# Designing a minibinder for RsfS

The target is the ribosomal silencing factor RsfS from Clostridia. The site is a face of strands, bordered by loops and a helical stretch, and the binder is an 85-residue helical minibinder.

Target sequence: MENMISLKDVSAEELAKEITKLLLEKKAQNVKLFDVREKTSVTDFYVNVTGRSGTQVSALADDVAEYTEERDRRPLRIEGRAGNSWLLVDYGDVIVNVFDKPSREFYNFDRHLPEESELDISELVCEVDKKFEINNAKE

Starting binder sequence: MSEEEKERLEYLRTILRRMLEKGWIKSEEELDKIISSNDIDKLLDKYVEVARKNNDPDAAIGVVTMVVLGGTGEEVFKRVKKLLQ

Structure prediction before any mutation:
């Protein structure tokens, strides 16, 4: 990709959506996006995903950090590296949670968030699918 | 105090300042009383008290706990269960 979009000054919503698209492209499982601006003191958006293994959990977190760092948006911190069951990448106004499958189910993290806070990501899925269709057609 | 401990204190103080902005902490005076402490465990306990009183989702407590205390997801999860009891 010759021209990268800067993420330095994009809104929290735009940042969260770009990260969601990246995680869909990287084949993260059970991808969910939450707008919690009116519900929590901690952040504005959560992006919650599942990795198939501890290796994928680590790789997904690294992919997110690398993607946004290349685009002028460095995370404030990454936590959980002592194990690979739950990593978080914290941008302040966006928090990305990457779980392995047992941890996703056991912590019940999504179910503790209000149902009305979950955003419909079907348009983002569609955008990612169109990118694959274009790339395949150029063969 | 180490740079890491200072960063964790300031993170937690930032969250508490946002609670003032949301009206969950009543006044600047109340906030100043809380954040004057350098005792991370006391600040975390106060954060949890205010968060639960104002129906902050339990997911928020998990994130704050991981940032403040660190460790593995398993260690954080065990601590969060105790905090919510």

All structures and outcomes here are computed predictions, untested by experiment. Each variant is made from, and compared with, the parent sequence, meaning the best design so far. Edits always refer to binder residues.

## Variant 1

Is the variant with D56->Y, M66->H and G71->Y predicted to gain or lose affinity?

It is predicted to lose a great deal, and no reliable pose emerges. In the parent, loop residue D56 hydrogen-bonds to the target's T40 and S41, M66 in helix 4 rests against target E79, G80, W86 and L88, and loop residue G71 grazes target G80 and A82. Bulky rings may fit these places poorly, but no single edit can be blamed.

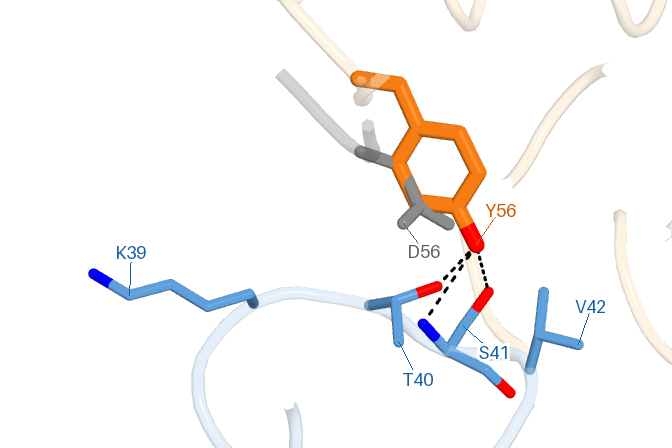
D56->Y near target K39, T40, S41 and V42, with the old side chain gray, the new one orange and target residues blue. Throughout, dashed lines are the polar contacts of just the one model drawn; only those that persist from model to model count as bonds in the text.

## Variant 2

What do R18->Y, K22->N and A60->I do to predicted binding?

It becomes far weaker, with no dependable pose. In the parent's helix 1, R18 forms a salt bridge with target D44 and hydrogen-bonds to the backbone of S41 and V42, while K22 lies against target T40 and S41. Tyrosine cannot make that salt bridge, and asparagine has less reach than lysine. In helix 4, isoleucine may crowd target V42, which A60 already touches.

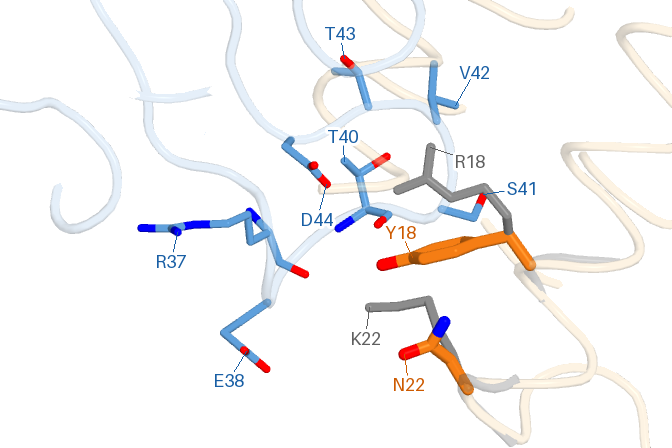
R18->Y and K22->N overlaid on the parent's pose, near target T40, S41, V42 and D44.

## Variant 3

Is the variant with E7->D, A59->S and E74->R predicted to bind worse than the parent sequence?

No, it is about equivalent, and the parent stays. D7 in helix 1 gains a salt bridge with target R77, while S59 in helix 4 keeps target F109 but loses L113. Position 74 in helix 5 bonds to target Y107 through its backbone, which may explain why that contact survives a charge reversal. Gains and losses may cancel.

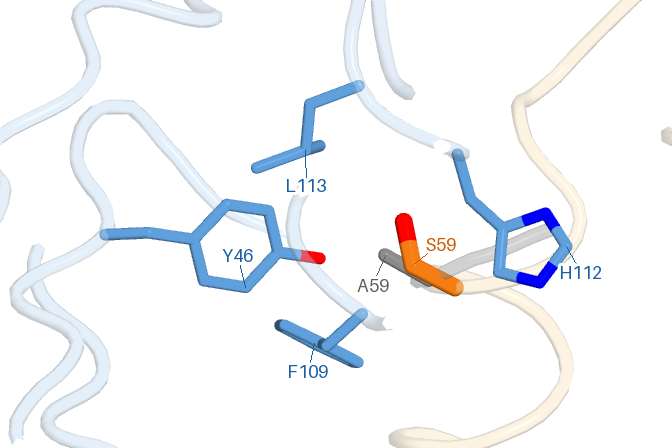
A59->S near target Y46, F109, H112 and L113.

## Variant 4

If only predicted improvements are worth making, does the variant with V63->L, M66->L and F77->D qualify?

It doesn't; modelled binding drops sharply and the pose becomes uncertain. The parent's V63, in helix 4, nestles among target V42, Y46, L88 and I95, with M66 nearby on target W86. Leucine is hydrophobic too, but differently shaped. In helix 5, aspartate puts a charge where F77 meets target F106 and Y107. Either shape or charge could be responsible.

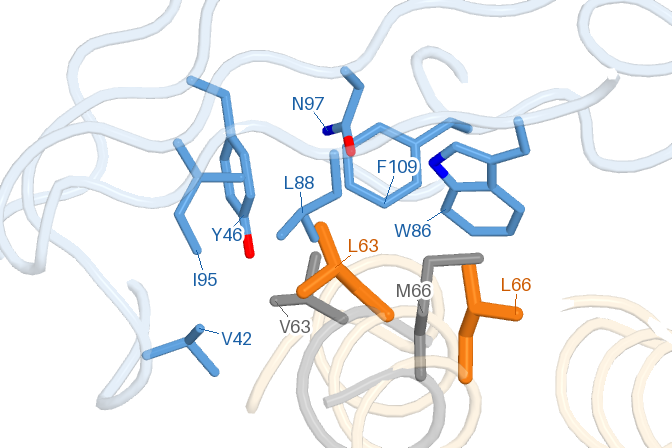
V63->L and M66->L near target V42, Y46, W86, L88 and I95.

## Variant 5

Does modelled affinity rise or fall with P57->D, V64->I and K81->R?

It falls. Loop residue P57 sits against target L113, whereas aspartate only brushes H112 and L113. I64 in helix 4 still touches target V42, and R81 in helix 5 loses a marginal contact with target F106. Giving up proline's nonpolar contact and rigidity is a plausible cause.

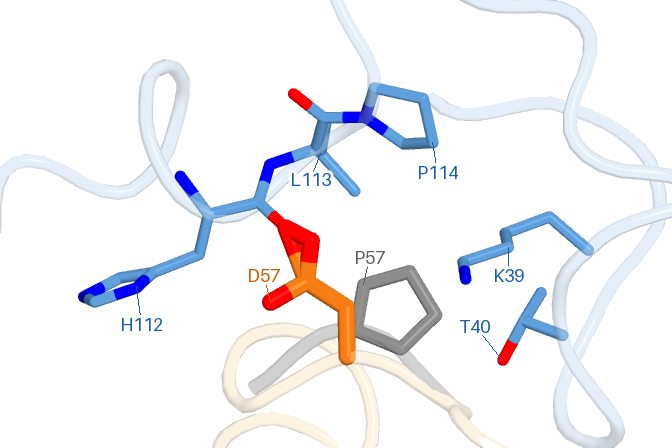
P57->D near target K39, T40, H112 and L113.

## Variant 6

What consequence do D56->P and A59->S have for predicted binding?

It weakens. Proline cannot reproduce D56's hydrogen bonds to target T40 and S41, and only skims K39. S59 again loses target L113. Since A59->S also appears in the neutral variant 3, suspicion falls on D56->P, although neither edit is tested alone.

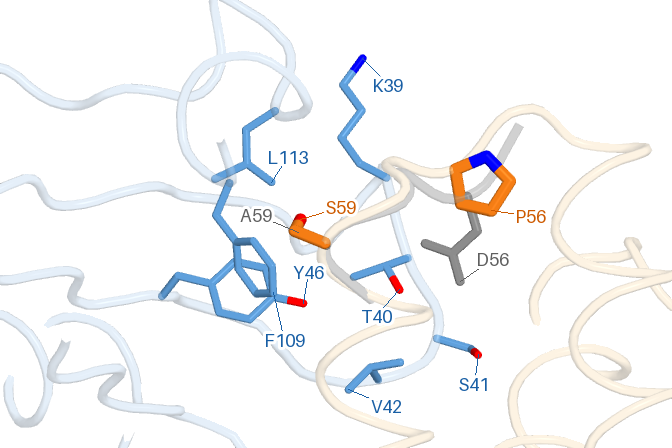
A59->S and D56->P near target T40, S41, F109 and L113.

## Variant 7

Is the variant with A59->V, A60->S and F77->H expected to bind worse than the parent sequence?

No, it is predicted to bind better, and it becomes the parent sequence. V59 keeps target F109 and L113 and also reaches Y46. S60 stays against target V42 while adding hydrogen bonds to T40 and Y46. H77 preserves the contacts with target F106 and Y107. Fuller packing and a small, well-placed hydroxyl seem to outweigh D56's lost bond to the target's S41 backbone, though the edits share the credit.

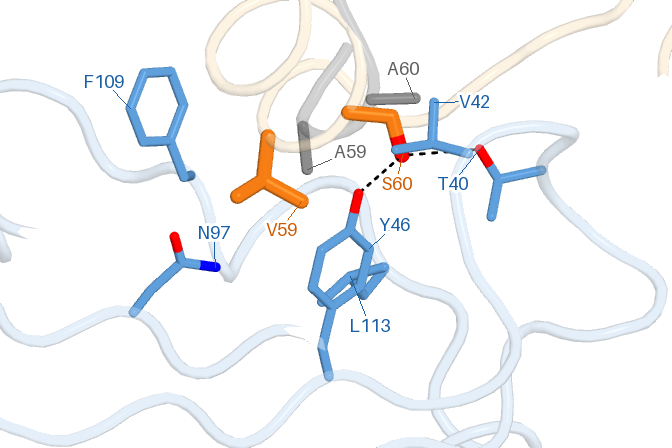
A59->V and A60->S near target T40, V42, Y46, F109 and L113.

## Variant 8

On a budget reserved for predicted gains, do Y11->E and S60->D make the cut?

They don't; computed binding is far weaker, without a trustworthy pose. The parent's Y11, in helix 1, lies against target R77, and glutamate gives up that ring, even though its charge could suit arginine. Aspartate at 60 probably buries a charge beside target V42, and cannot donate hydrogen bonds as serine does.

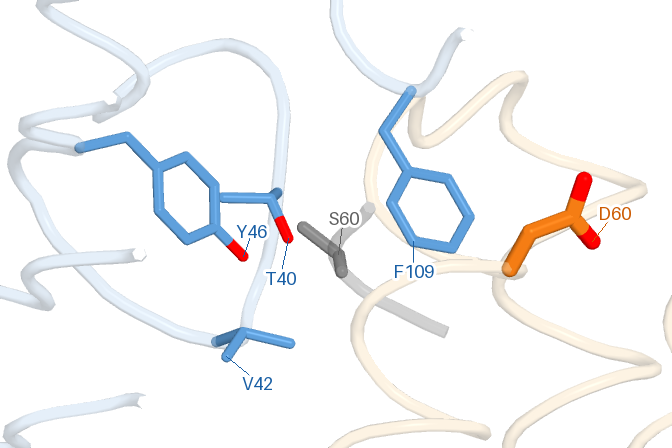
S60->D overlaid on the parent's pose, near target T40, V42, Y46 and F109.

## Variant 9

Are I15->K and Y47->I predicted to gain or lose affinity?

They are predicted to lose it. K15 in helix 1 keeps isoleucine's contact with target V42, bonds to its backbone and forms a salt bridge with target D90. I47 in helix 3 loses a faint touch on target S41 and V42. Elsewhere, polar contacts appear, but D58 leaves target H112 and V59 leaves target Y46. New polar bonds may not repay their cost in displaced water and lost packing.

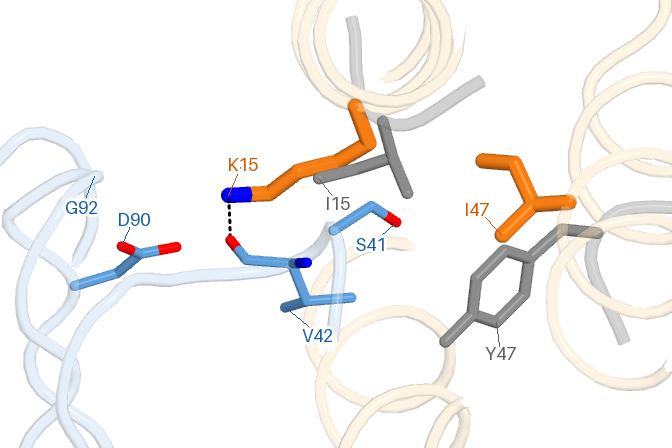
I15->K and Y47->I near target S41, V42 and D90.

## Variant 10

How does R18->A affect predicted binding?

Binding is predicted to weaken. In this parent, R18 lies along target S41 and hydrogen-bonds to the V42 backbone, whereas alanine scarcely reaches S41. Contacts also shift elsewhere, but this lone edit shows that arginine is favored over alanine, probably for its reach and hydrogen bonding.

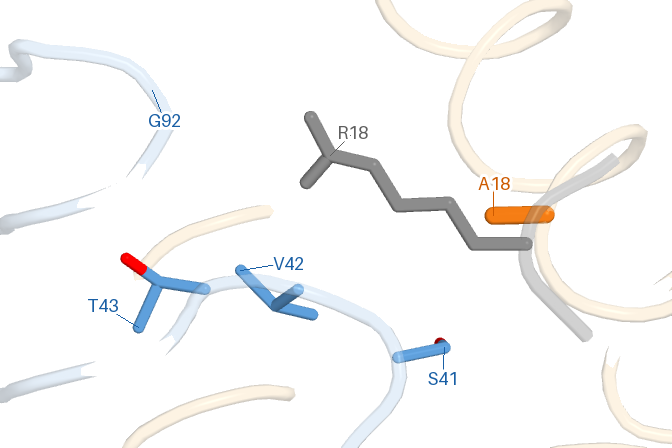
R18->A near target S41, V42 and T43.

## Variant 11

Do D58->E, V59->A and S60->D leave modelled binding worse than the parent's?

Yes, far worse. At the start of helix 4, E58 trades target H112 for V42 and a hydrogen bond to Y46. A59 loses valine's contacts with target Y46, F109 and L113, and D60 loses serine's bonds to target T40 and Y46. Alanine at 59 packs well in the starting design, so the aspartate, shared with variant 8, may be displacing this segment.

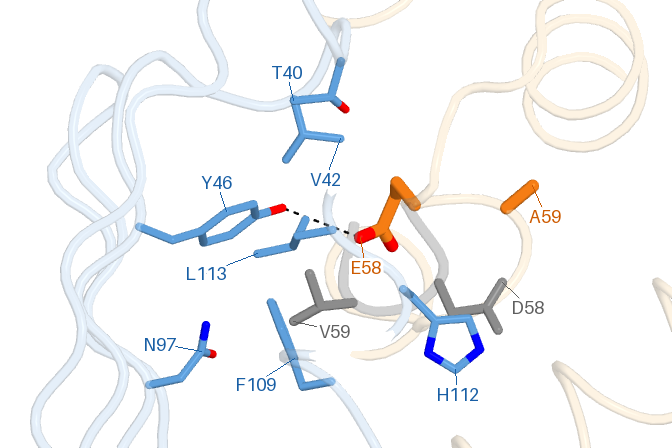
D58->E and V59->A near target V42, Y46, F109, H112 and L113.

## Variant 12

If a variant must improve predicted binding to be kept, is the one with D56->Q, V64->F and G73->E kept?

It isn't; predicted binding falls steeply. Q56 still bonds to target T40, and F64 still touches target V42. E73 in helix 5 swaps a backbone bond to target Y107 for a bond to S85. Meanwhile D58 loses target H112 and V59 loses target Y46. Larger side chains may shift the binder, but the contacts do not explain so large a drop.

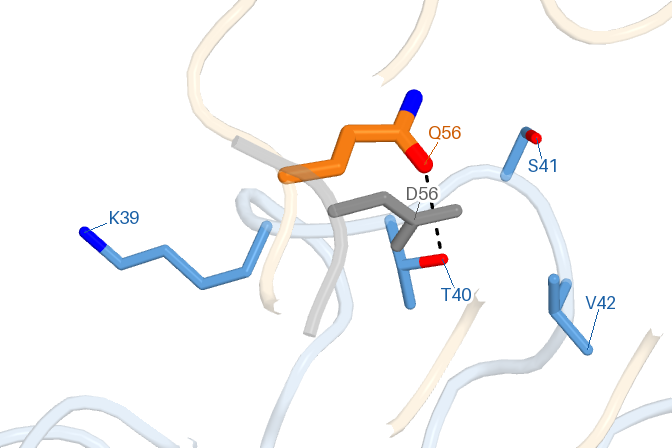
D56->Q near target K39, T40, S41 and V42.

## Variant 13

Is D58->L predicted to gain or lose affinity?

It is predicted to gain, and the edit joins the parent sequence. Aspartate touches target H112, while leucine touches both H112 and F109. Here a single edit accounts for the gain, most likely because a nonpolar side chain suits these rings better than a carboxylate.

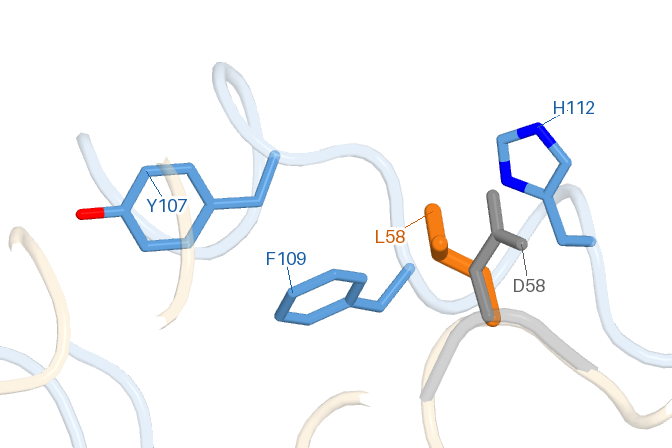
D58->L near target Y107, F109 and H112.

## Variant 14

What follows for predicted binding from M19->V, L58->H and V64->Y?

It becomes much weaker, and no convincing pose is found. The parent's M19, in helix 1, only grazes target S41. Histidine replaces the leucine on target F109 and H112 with a more polar ring. Tyrosine may be too large beside target V42, as phenylalanine may be in variant 12.

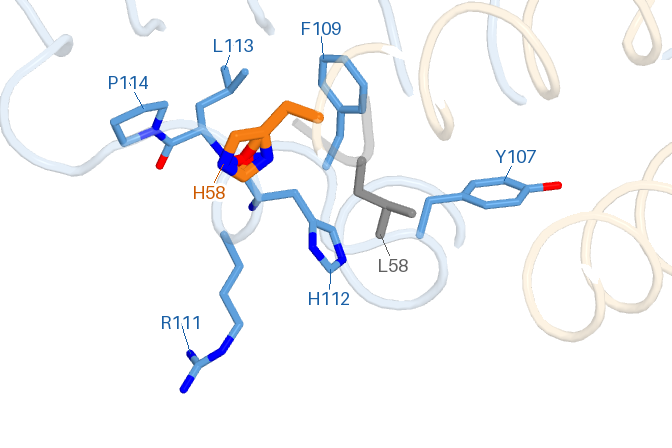
L58->H near target F109, H112 and L113.

## Variant 15

Is the variant with L16->F and L69->K predicted to bind worse than the parent sequence?

No, it is modelled as better, and both edits are carried forward. Neither position 16 in helix 1 nor position 69 in helix 4 steadily touches the target, before or after. Elsewhere, M19 settles against target S41 and D56 bonds to it, while R18 loses its bond to the target's V42 backbone. The effect may be indirect, through the binder's own fold.

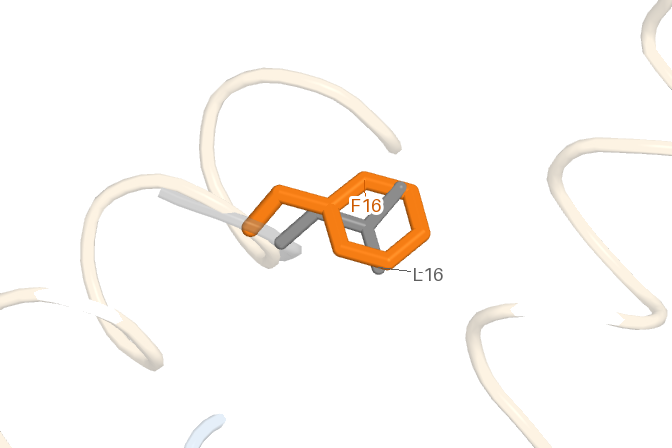
L16->F, with no target residue close enough to be drawn.

## Variant 16

With funds only for predicted improvements, do I15->E, G62->Y and E74->Y qualify?

They don't; predicted binding drops heavily, leaving no credible pose. Glutamate replaces the isoleucine on target V42 with a charge that target D90 could repel. The parent's G62, in helix 4, lightly touches target W86, where tyrosine may have no room. E74 only brushes target S85, so its role is unclear.

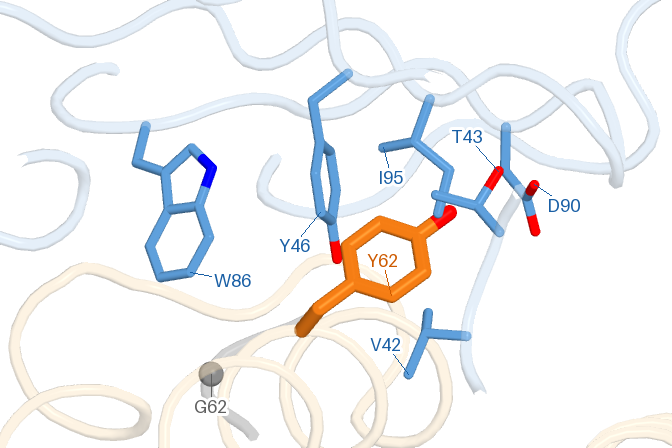
G62->Y overlaid on the parent's pose, near target Y46, W86 and I95.

## The final design

The best design is variant 15, which carries L16->F, D58->L, A59->V, A60->S, L69->K and F77->H. It is predicted to bind far better than the start, with a confidently modelled interface.

Final binder sequence: MSEEEKERLEYLRTIFRRMLEKGWIKSEEELDKIISSNDIDKLLDKYVEVARKNNDPLVSIGVVTMVVKGGTGEEVHKRVKKLLQ

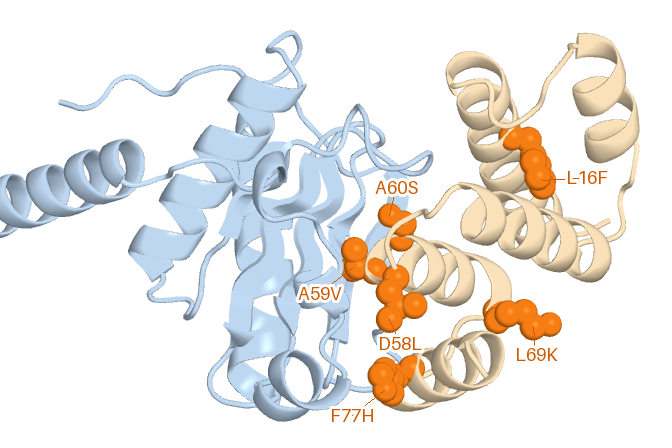
The final complex, with the target pale blue, the binder pale orange and side chains that differ from the start as orange spheres.

## What the predictions favor

Helix 4 carries the center of the interface. The predictions favor valine at binder position 59, against target Y46, F109 and L113, and serine at 60, bonding to target T40 and Y46. They prefer leucine to aspartate at 58, although its contacts are not steady in the final model. Binder V63 and M66 cover the nonpolar strand surface around target W86, L88 and I95, while V76 and H77 in helix 5 meet target W86 and Y107.

The target's loop from T40 to D44 appears to want polar partners, supplied by binder R18, K22 and D56, with nonpolar I15 and V64 against its V42.

The predictions argue against shortening R18 to alanine. More tentatively, since these edits come in groups, they disfavor replacing D56, putting a charge at 15 or 60, and adding bulk at 60, 62 or 64.